# Nanobody substitutions against a DUF1566 protein

Helices and neighboring loops form the surface this nanobody covers on its target, a DUF1566 domain-containing protein from Polaromonas sp. CF318. All structures and binding effects here are computed predictions, not experimental findings.

Target: MTAPAYNFNGRWGEYDQNVIGAQSRTDGVANTIAMAEAGSEIALKVLHLDFDGLKDLFIPSQTQLQHAYAVAPECFEKTGWYWSSTQGSRYNAFVQHFEYGCSDWLLKASEFRVRAFRAIPL

Starting nanobody: QVQLQESGGGLVQAGGSLRVSCAASGRTDDILVVAWFRQAPGKEREFLAAMVKTIYTKYGDSVRGRFTISRDYAKNSVDLQLDGLRPEDTAVYYCAASLSVRGFLRPERYDYWGQGTQVTVSS

In silico complex, binder last:
């Protein structure tokens, strides 16, 4: 589930910083919280977003982004990489491209686009 | 600018249950984390549980499976249900709130604290 079409750029985290708890390929909420707890710029920003009462936002996991490509690619910018909340290592995290569906694991200190998704409240 | 008030403490027999509640007032829209800690005499404050906004909960290892954090929308409170209580659970239970998720397991990262509510578990 995505938020309104708002994109921003930011770093996933600092280079050479392992974020314990941000390894899930499926749970973007848990990953985002772990990222924010560790000081991630993009995670902190997403958790502060409020679009006229639309809040409880998170950074999608690897599988959540891949699903978005499969079902609604037209809702995303075709150029540039989108960050997921899925960390691959202390150095890289998963990114998705929406033109042809390419993906990669890129350096976490790089600035890439973030598109927040909406969580269901507990 | 945020005020927290705990309630629901008391005396309970071992094996019993108790529910503590944390009501927040003041400028509450910016609160990102509400957490429960406890402190027994002579010990450091211990993380028990946290609620991040309405979407995520985290538990300390010592209480996982016995304590449950939840939001009571009718009371507009963050509650901690204490089940299976033992004498070693005797402590002052504190509610804390933060405007940031960063470091939310550590008590020194919280700027707003309640005065605490005593929970005493008799054998």
């Amino acid at each position: 589930m995505t938020a309104p079409a708002y994109n921003f750029n930011g770093r996933w985290g600092e280079y050479d910083q392992n974020v314990i708890g941000a390894q899930s390929r499926t749970d973007g909420v848990a990953n985002t919280i772990a990222m924010a707890e560790a000081g991630s710029e993009i995670a902190l920003k997403v958790l502060h977003l409020d679009f006229d009462g639309l809040k409880d936002l998170f950074i999608p996991s690897q599988t959540q982004l891949q699903h978005a490509y499969a079902v609604a690619p037209e809702c995303f910018e075709k150029t540039g990489w989108y960050w997921s909340s899925t960390q691959g290592s202390r150095y890289n995290a998963f990114v998705q491209h929406f033109e042809y569906g390419c993906s990669d694991w890129l350096l976490k200190a790089s600035e890439f686009r973030v598109r927040a998704f909406r969580a269901i409240p507990l | 600018q945020v005020q927290l008030q705990e309630s629901g403490g008391g005396l309970v027999q071992a094996g019993g249950s108790l529910r503590v509640s944390c009501a927040a007032s003041g400028r509450t829209d910016d609160i990102l984390v509400v957490a429960w800690f406890r402190q027994a005499p002579g010990k450091e404050r211990e993380f028990l549980a946290a609620m991040v906004k309405t979407i995520y909960t985290k538990y300390g290892d010592s209480v996982r499976g016995r304590f449950t954090i939840s939001r009571d929308y009718a009371k507009n409170s963050v509650d901690l249900q204490l089940d299976g209580l033992r004498p070693e659970d005797t402590a002052v239970y504190y509610c804390a709130a933060s405007l940031s998720v960063r470091g939310f397991l550590r008590p020194e990262r919280y700027d707003y604290w309640g005065q605490g509510t005593q929970v005493t578990v008799s054998s």

Numbering runs sequentially along each chain, without an antibody scheme. Residues belong to the binder unless marked as the target's. Each trial modifies the current lead, the best design so far.

1. Asp29 in CDR1 makes no lasting target contact. Would p.Asp29Phe hurt binding? No, it is predicted to help, and this becomes the current lead. Phe29 also stays clear of the target, but Arg102 now rests against target Leu44, so the benefit may be indirect.

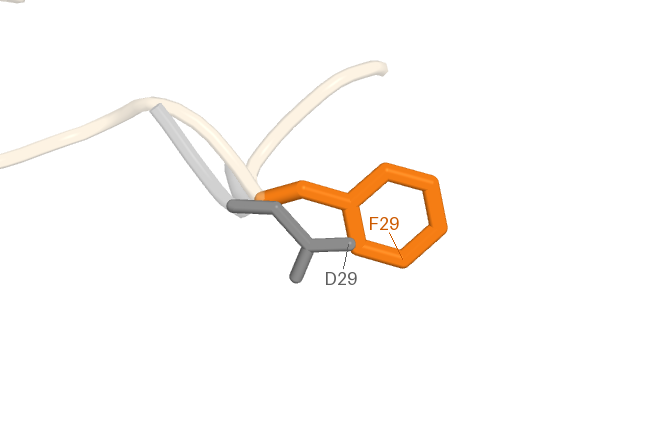
Close-up of p.Asp29Phe, with old side chains gray, new ones orange and target residues blue, though none is near enough to appear here. Here and below, any dashes link polar atoms that lie close in one sampled model; the text counts only contacts that most of the models share.

2. Thr54 in CDR2 hydrogen-bonds to target Asp56, lies against target Pro121 and pairs backbones with target Leu122. In CDR3, Leu99 grazes target His48 and Gly103 pairs backbones with target Glu37. Are p.Thr54Pro, p.Leu99Tyr and p.Gly103Phe bad news? Yes, predicted binding suffers badly, and no reliable pose emerges. Proline lacks threonine's hydroxyl and backbone NH, though either new aromatic ring could also contribute.

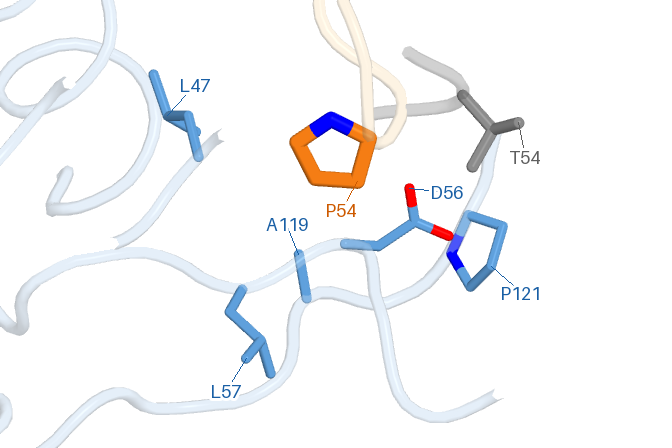
The p.Thr54Pro variant overlaid on the earlier pose, with target Leu47, Asp56, Leu57, Ala119 and Pro121.

3. Arg106 skims target Glu37, while Thr54 and Gly103 hold the hydrogen bonds just described. Do p.Thr54Ser, p.Gly103Asn and p.Arg106Ser improve recognition? No, predicted recognition worsens. Ser54 keeps its other contacts but drops the bond to target Asp56. Asn103 only brushes target Glu37, Ser106 touches nothing steadily, and Phe104 leaves target Ile33. The lost hydrogen bonds are plausible causes.

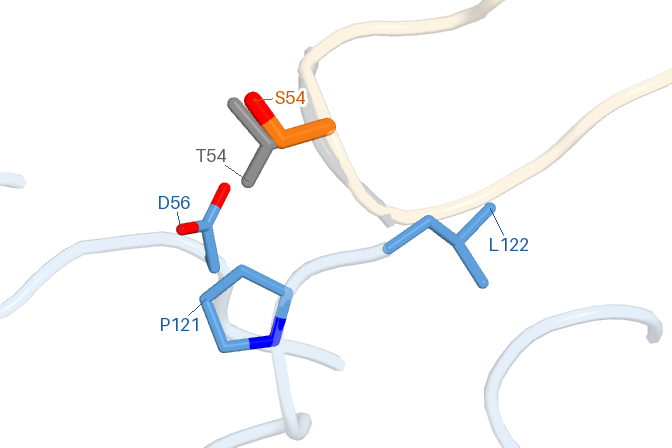
Position 54 in p.Thr54Ser, with target Asp56, Pro121 and Leu122.

4. Leu99 sits at the fringe of target His48. If p.Leu99Asn were made alone, would binding suffer? Yes, the prediction is weaker binding. Residue 99 gains a backbone hydrogen bond to target His48, but Arg102 loses target Leu44, suggesting an unfavorable shift in this version of CDR3.

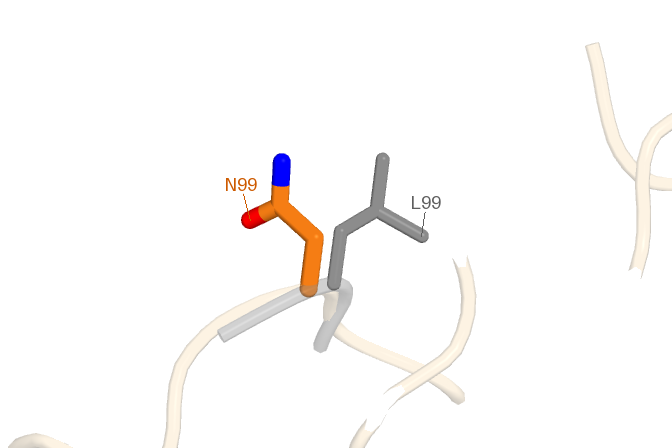
The p.Leu99Asn site, with no target residue in drawing range.

5. Leu105 in CDR3 leans on target Glu37. Would p.Leu105Lys be expected to raise or lower binding? Lower it, most likely. Despite its complementary charge, lysine finds no steady partner. Arg102 loses target Leu44 and Gly103 loses its backbone bond, so the loop probably sits less well.

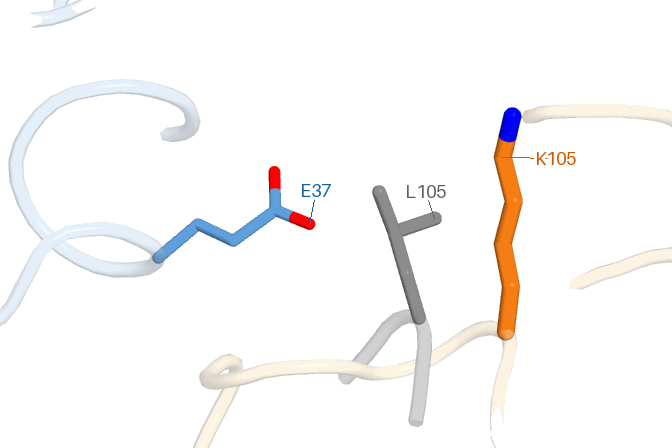
The p.Leu105Lys substitution beside target Glu37.

6. Lys53 lies against target Leu47 and hydrogen-bonds to its backbone. Ile55 nestles among target Val29, Asp56 and Ala119, and Val101 meets target Ala36 and Leu47. Do p.Lys53Ile, p.Ile55Tyr and p.Val101Leu make a better binder? No, predicted binding is far worse, without a dependable pose. Isoleucine cannot make lysine's side-chain hydrogen bond, and the two enlarged residues may crowd their sites.

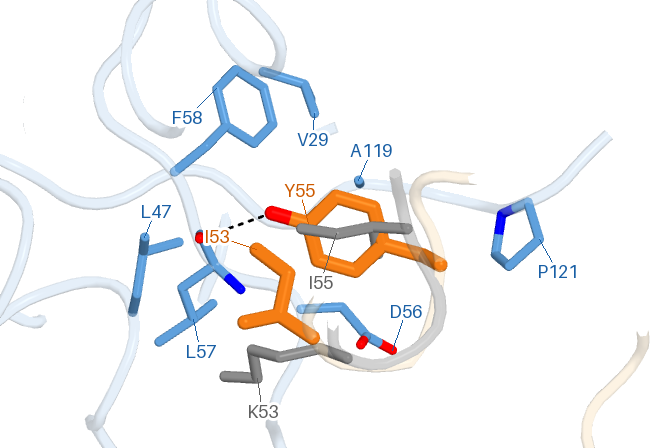
Substitutions p.Ile55Tyr and p.Lys53Ile, with target Val29, Leu47, Asp56, Leu57, Phe58, Ala119 and Pro121.

7. Ser100 in CDR3 lightly touches target Leu44 and His48. Would p.Ser100Arg hurt binding? Yes, it is predicted to hurt. Arg100 makes no stable contact, and Arg102 loses target Leu44. A long side chain may fit poorly here.

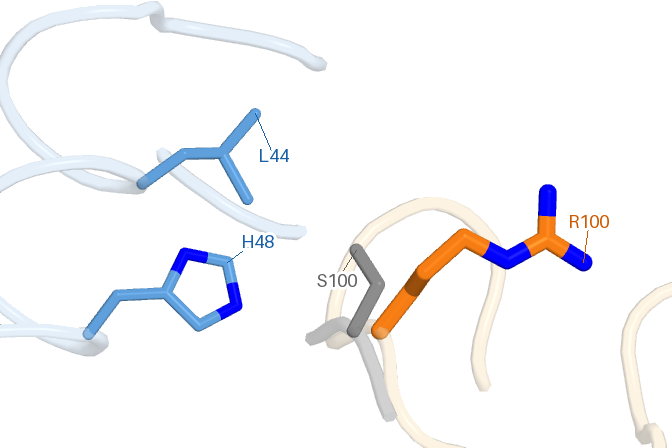
The p.Ser100Arg substitution near target Leu44 and His48.

8. Tyr56 in CDR2 covers target Val29, Ala30 and Ile33. Ser100 borders target Leu44 and His48, and Leu105 meets target Glu37. Are p.Tyr56Thr, p.Ser100Glu and p.Leu105Phe bad news? Yes, modelled binding falls sharply, with no convincing placement. Threonine probably cannot cover the same hydrophobic patch, although the other substitutions may share the blame.

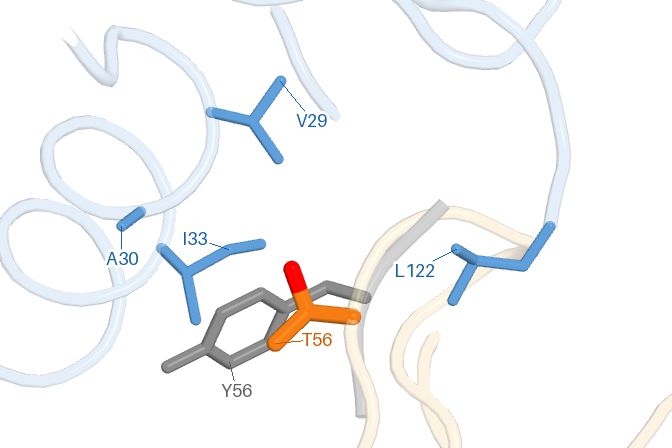
Position 56 in p.Tyr56Thr, with target Val29, Ala30, Ile33 and Leu122.

9. Phe104 in CDR3 spans target Ile33 and Glu37. Does p.Phe104Leu improve recognition? No, computed recognition worsens. Leucine reaches only target Glu37. Val101 also loses target Leu47, Arg102 loses target Leu44, and Gly103's backbone bond disappears. The broad ring apparently helps seat the whole loop on the helix.

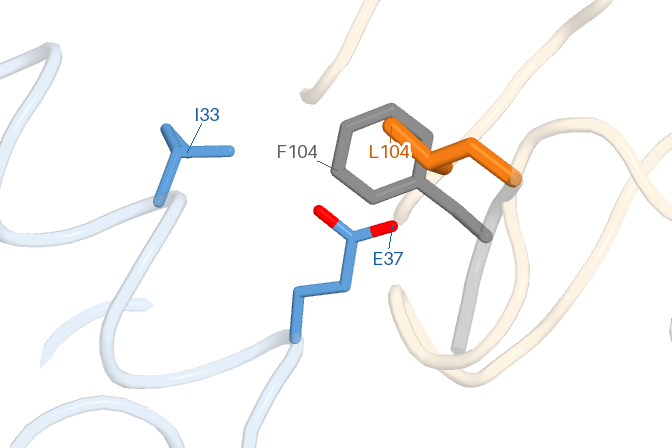
The p.Phe104Leu substitution with target Ile33 and Glu37.

10. Leu32 in CDR1 rests on target His48, Thr54 bonds to target Asp56 and Leu122, and Gly103 bonds to target Glu37. With p.Leu32Thr, p.Thr54Pro and p.Gly103Tyr, would binding suffer? Yes, severely in the prediction, which yields no trustworthy pose. As in trial 2, proline at 54 accompanies a ring at 103, so their effects cannot be separated.

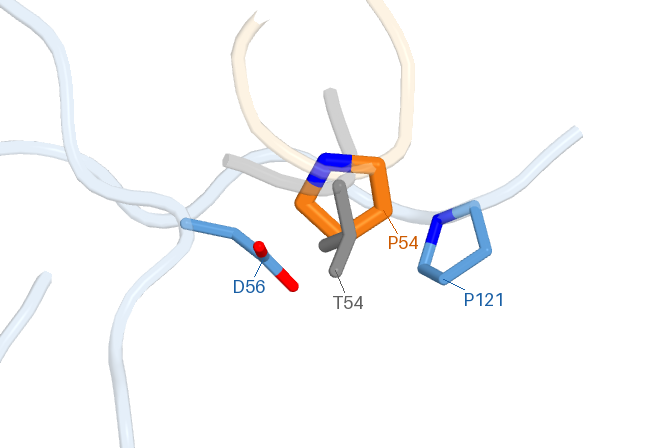
Position 54 in p.Thr54Pro, with target Asp56 and Pro121.

11. Leu105 lies against target Glu37, Arg106 grazes it, and Arg109 has no regular partner. Would p.Leu105Gly, p.Arg106Glu and p.Arg109Gly be expected to raise or lower binding? Raise it, most likely, and all three enter the current lead. None of the new residues holds a target contact. Instead, Leu32 gains target Leu47, and framework Tyr73 meets target Lys55 and hydrogen-bonds to target Asp56. Thr54 loses its backbone pairing, and Tyr56 leaves target Val29 and Ala30. The binder appears to resettle, with no single substitution clearly responsible.

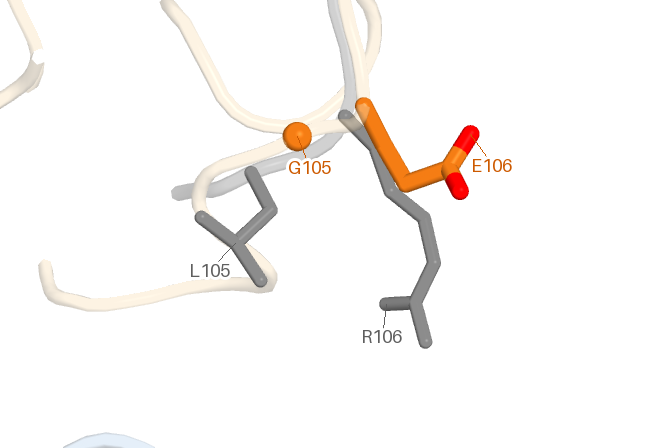
Substitutions p.Leu105Gly and p.Arg106Glu, with the old binder overlaid on the new pose and no target residue nearby.

12. Asp30 brushes target His48, Ser100 brushes target Leu44, and Ile55 sits among target Val29, Asp56 and Ala119. Do p.Asp30Pro, p.Ile55Thr and p.Ser100Glu make a better binder? No, a much weaker one is predicted, and its position is unresolved. Smaller, polar threonine may underfill the isoleucine site, while proline could distort CDR1.

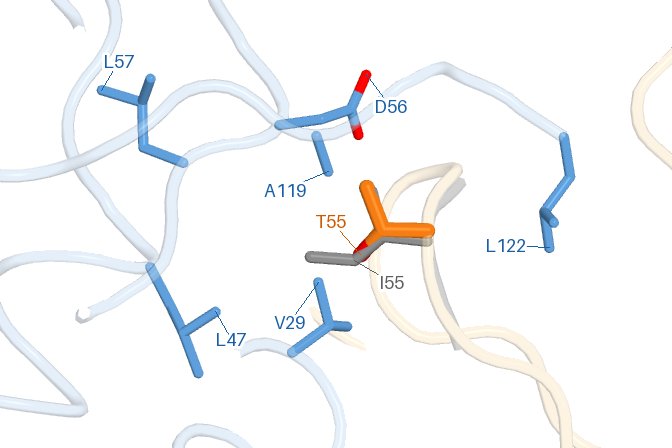
The p.Ile55Thr site with target Val29, Leu47, Asp56, Leu57, Ala119 and Leu122.

13. Lys53 bonds to the backbone of target Leu47, while Ser100 and Arg102 skim target Leu44 and Glu37, respectively. Would p.Lys53Asn, p.Ser100Gln and p.Arg102Asp hurt binding? Yes, they are predicted to hurt greatly, leaving no credible pose. Asparagine may be too short for lysine's bond, and target Glu37 could repel aspartate.

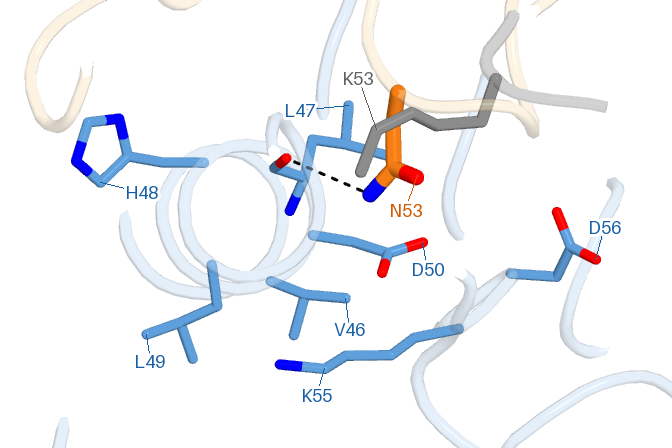
The p.Lys53Asn site with target Val46, Leu47, His48, Leu49, Asp50, Lys55 and Asp56.

14. Phe29 stays off the target, Val101 now meets target Ala36 and Glu37, and Gly103 just reaches the latter. Are p.Phe29Leu, p.Val101Pro and p.Gly103Tyr bad news? Yes, predicted binding suffers. Pro101 keeps valine's partners, while Leu29 and Tyr103 have no steady ones. These small contact changes do not explain the decline.

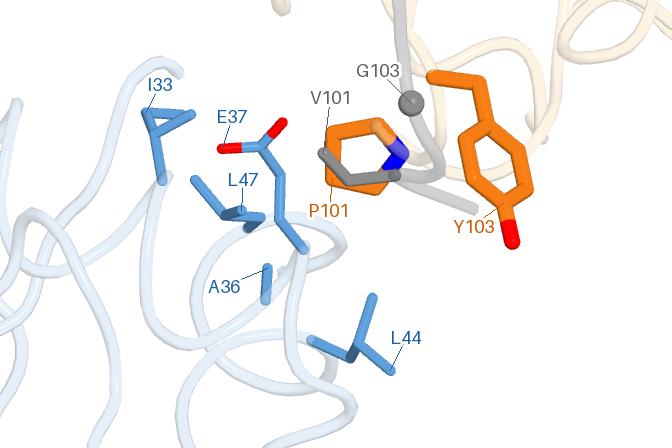
Substitutions p.Val101Pro and p.Gly103Tyr, with target Ile33, Ala36, Glu37, Leu44 and Leu47.

15. Ile31 and Thr57 lack steady contacts, and Leu99's backbone now bonds to target His48. Do p.Ile31Thr, p.Thr57Ala and p.Leu99Asn improve recognition? No, predicted recognition is about unchanged, and the current lead stays. Asn99 keeps the bond and also lies against target His48, while Thr31 remains unengaged. At target Leu122, Ala57 makes light contact, Met51 settles in, and Thr54 regains its backbone pairing. These additions bring no evident net benefit.

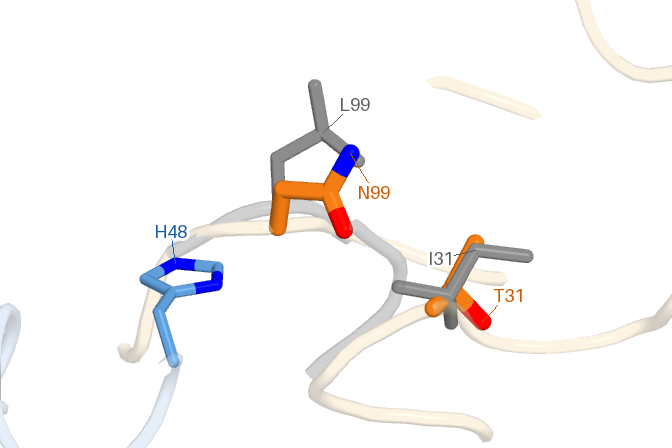
Substitutions p.Leu99Asn and p.Ile31Thr, with target His48.

16. Leu99 holds target His48 through its backbone. If p.Leu99Asn alone were made in this lead, would binding suffer? No, it is expected to hold about steady, and the substitution is not kept. The bond persists, as suits a main-chain contact. The contrast with trial 4 suggests that the effect depends on the surrounding loop.

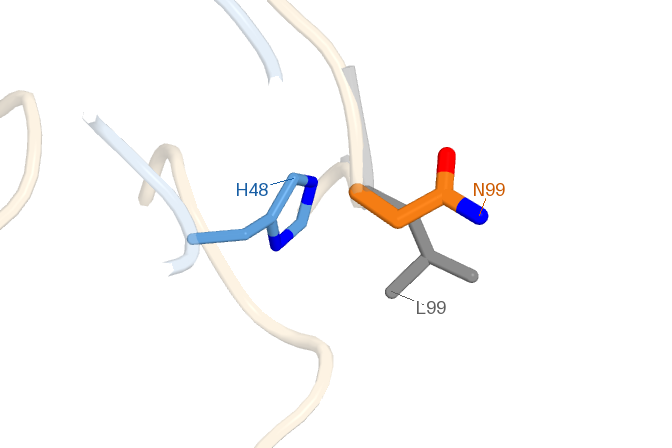
The p.Leu99Asn substitution beside target His48.

17. Leu32 rests against target Leu47 and His48. Would p.Leu32Asn be expected to raise or lower binding? Lower it, and by a wide margin, with no well-defined pose left. Asparagine is similar in size but polar, so leucine's hydrophobic packing is probably what matters.

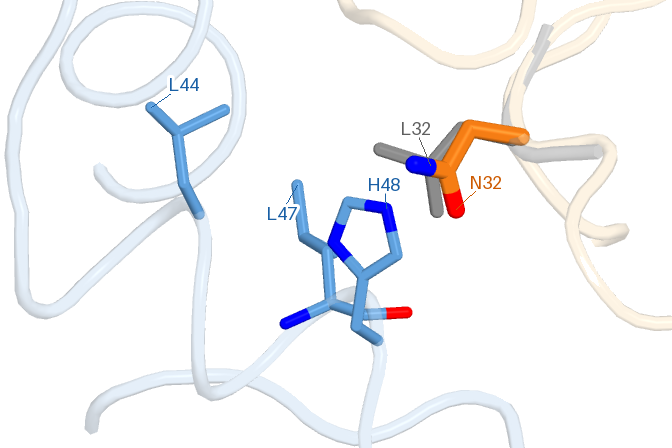
The p.Leu32Asn substitution with target Leu44, Leu47 and His48.

18. Val34 and Thr57 have no lasting target contact, and Leu99 bonds to target His48. Do p.Val34Met, p.Thr57Ala and p.Leu99Asn make a better binder? Yes, predicted binding improves, and all three are kept. Asn99 retains the backbone bond, and Ala57, Met51 and Thr54 engage target Leu122 as in trial 15. Met34 has no steady target contact but might support the loops from within. Its role remains uncertain, since that earlier variant also differs at position 31.

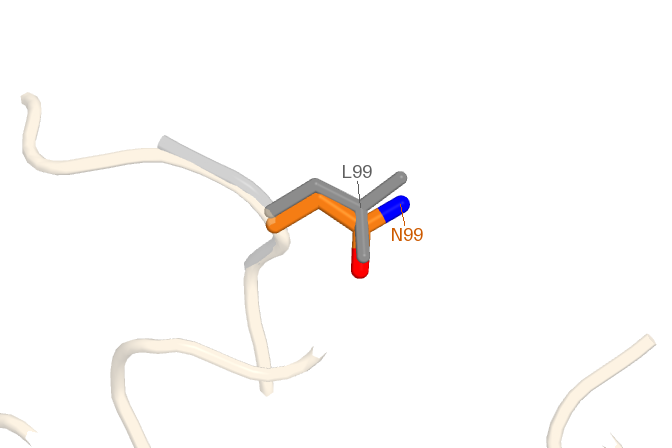
The p.Leu99Asn site, with no target residue close enough to show.

The best design comes from trial 18 and carries p.Asp29Phe, p.Val34Met, p.Thr57Ala, p.Leu99Asn, p.Leu105Gly, p.Arg106Glu and p.Arg109Gly. It is predicted to bind far better than the start, with moderate confidence in the modelled interface.

Final nanobody: QVQLQESGGGLVQAGGSLRVSCAASGRTFDILVMAWFRQAPGKEREFLAAMVKTIYAKYGDSVRGRFTISRDYAKNSVDLQLDGLRPEDTAVYYCAASNSVRGFGEPEGYDYWGQGTQVTVSS

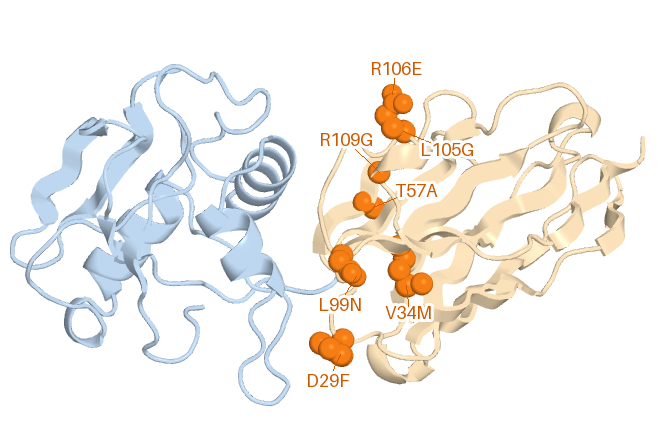
The final complex, with the target pale blue, the binder pale orange and side chains that differ from the start as orange spheres.

Against this target, the predictions favor hydrophobic Leu32 on target Leu47 and His48, and aromatic Phe104 across target Ile33 and Glu37. Single substitutions support both. Evidence from combined substitutions favors keeping long Lys53 for the backbone of target Leu47, Thr54 for hydrogen bonds to target Asp56 and Leu122, aliphatic Ile55 by target Val29 and Ala119, and aromatic Tyr56 on target Ile33. Met51, Val52, Tyr73, Val101 and the backbone of residue 99 complete the interface.

The predictions discourage polar residues at 32, a smaller side chain at 104, long ones at 100 and lysine at 105. Less directly, they also discourage proline at 54 and replacing Gly103. The gains they favor come from keeping the main contacts while changing residues at or beyond the edge of the interface.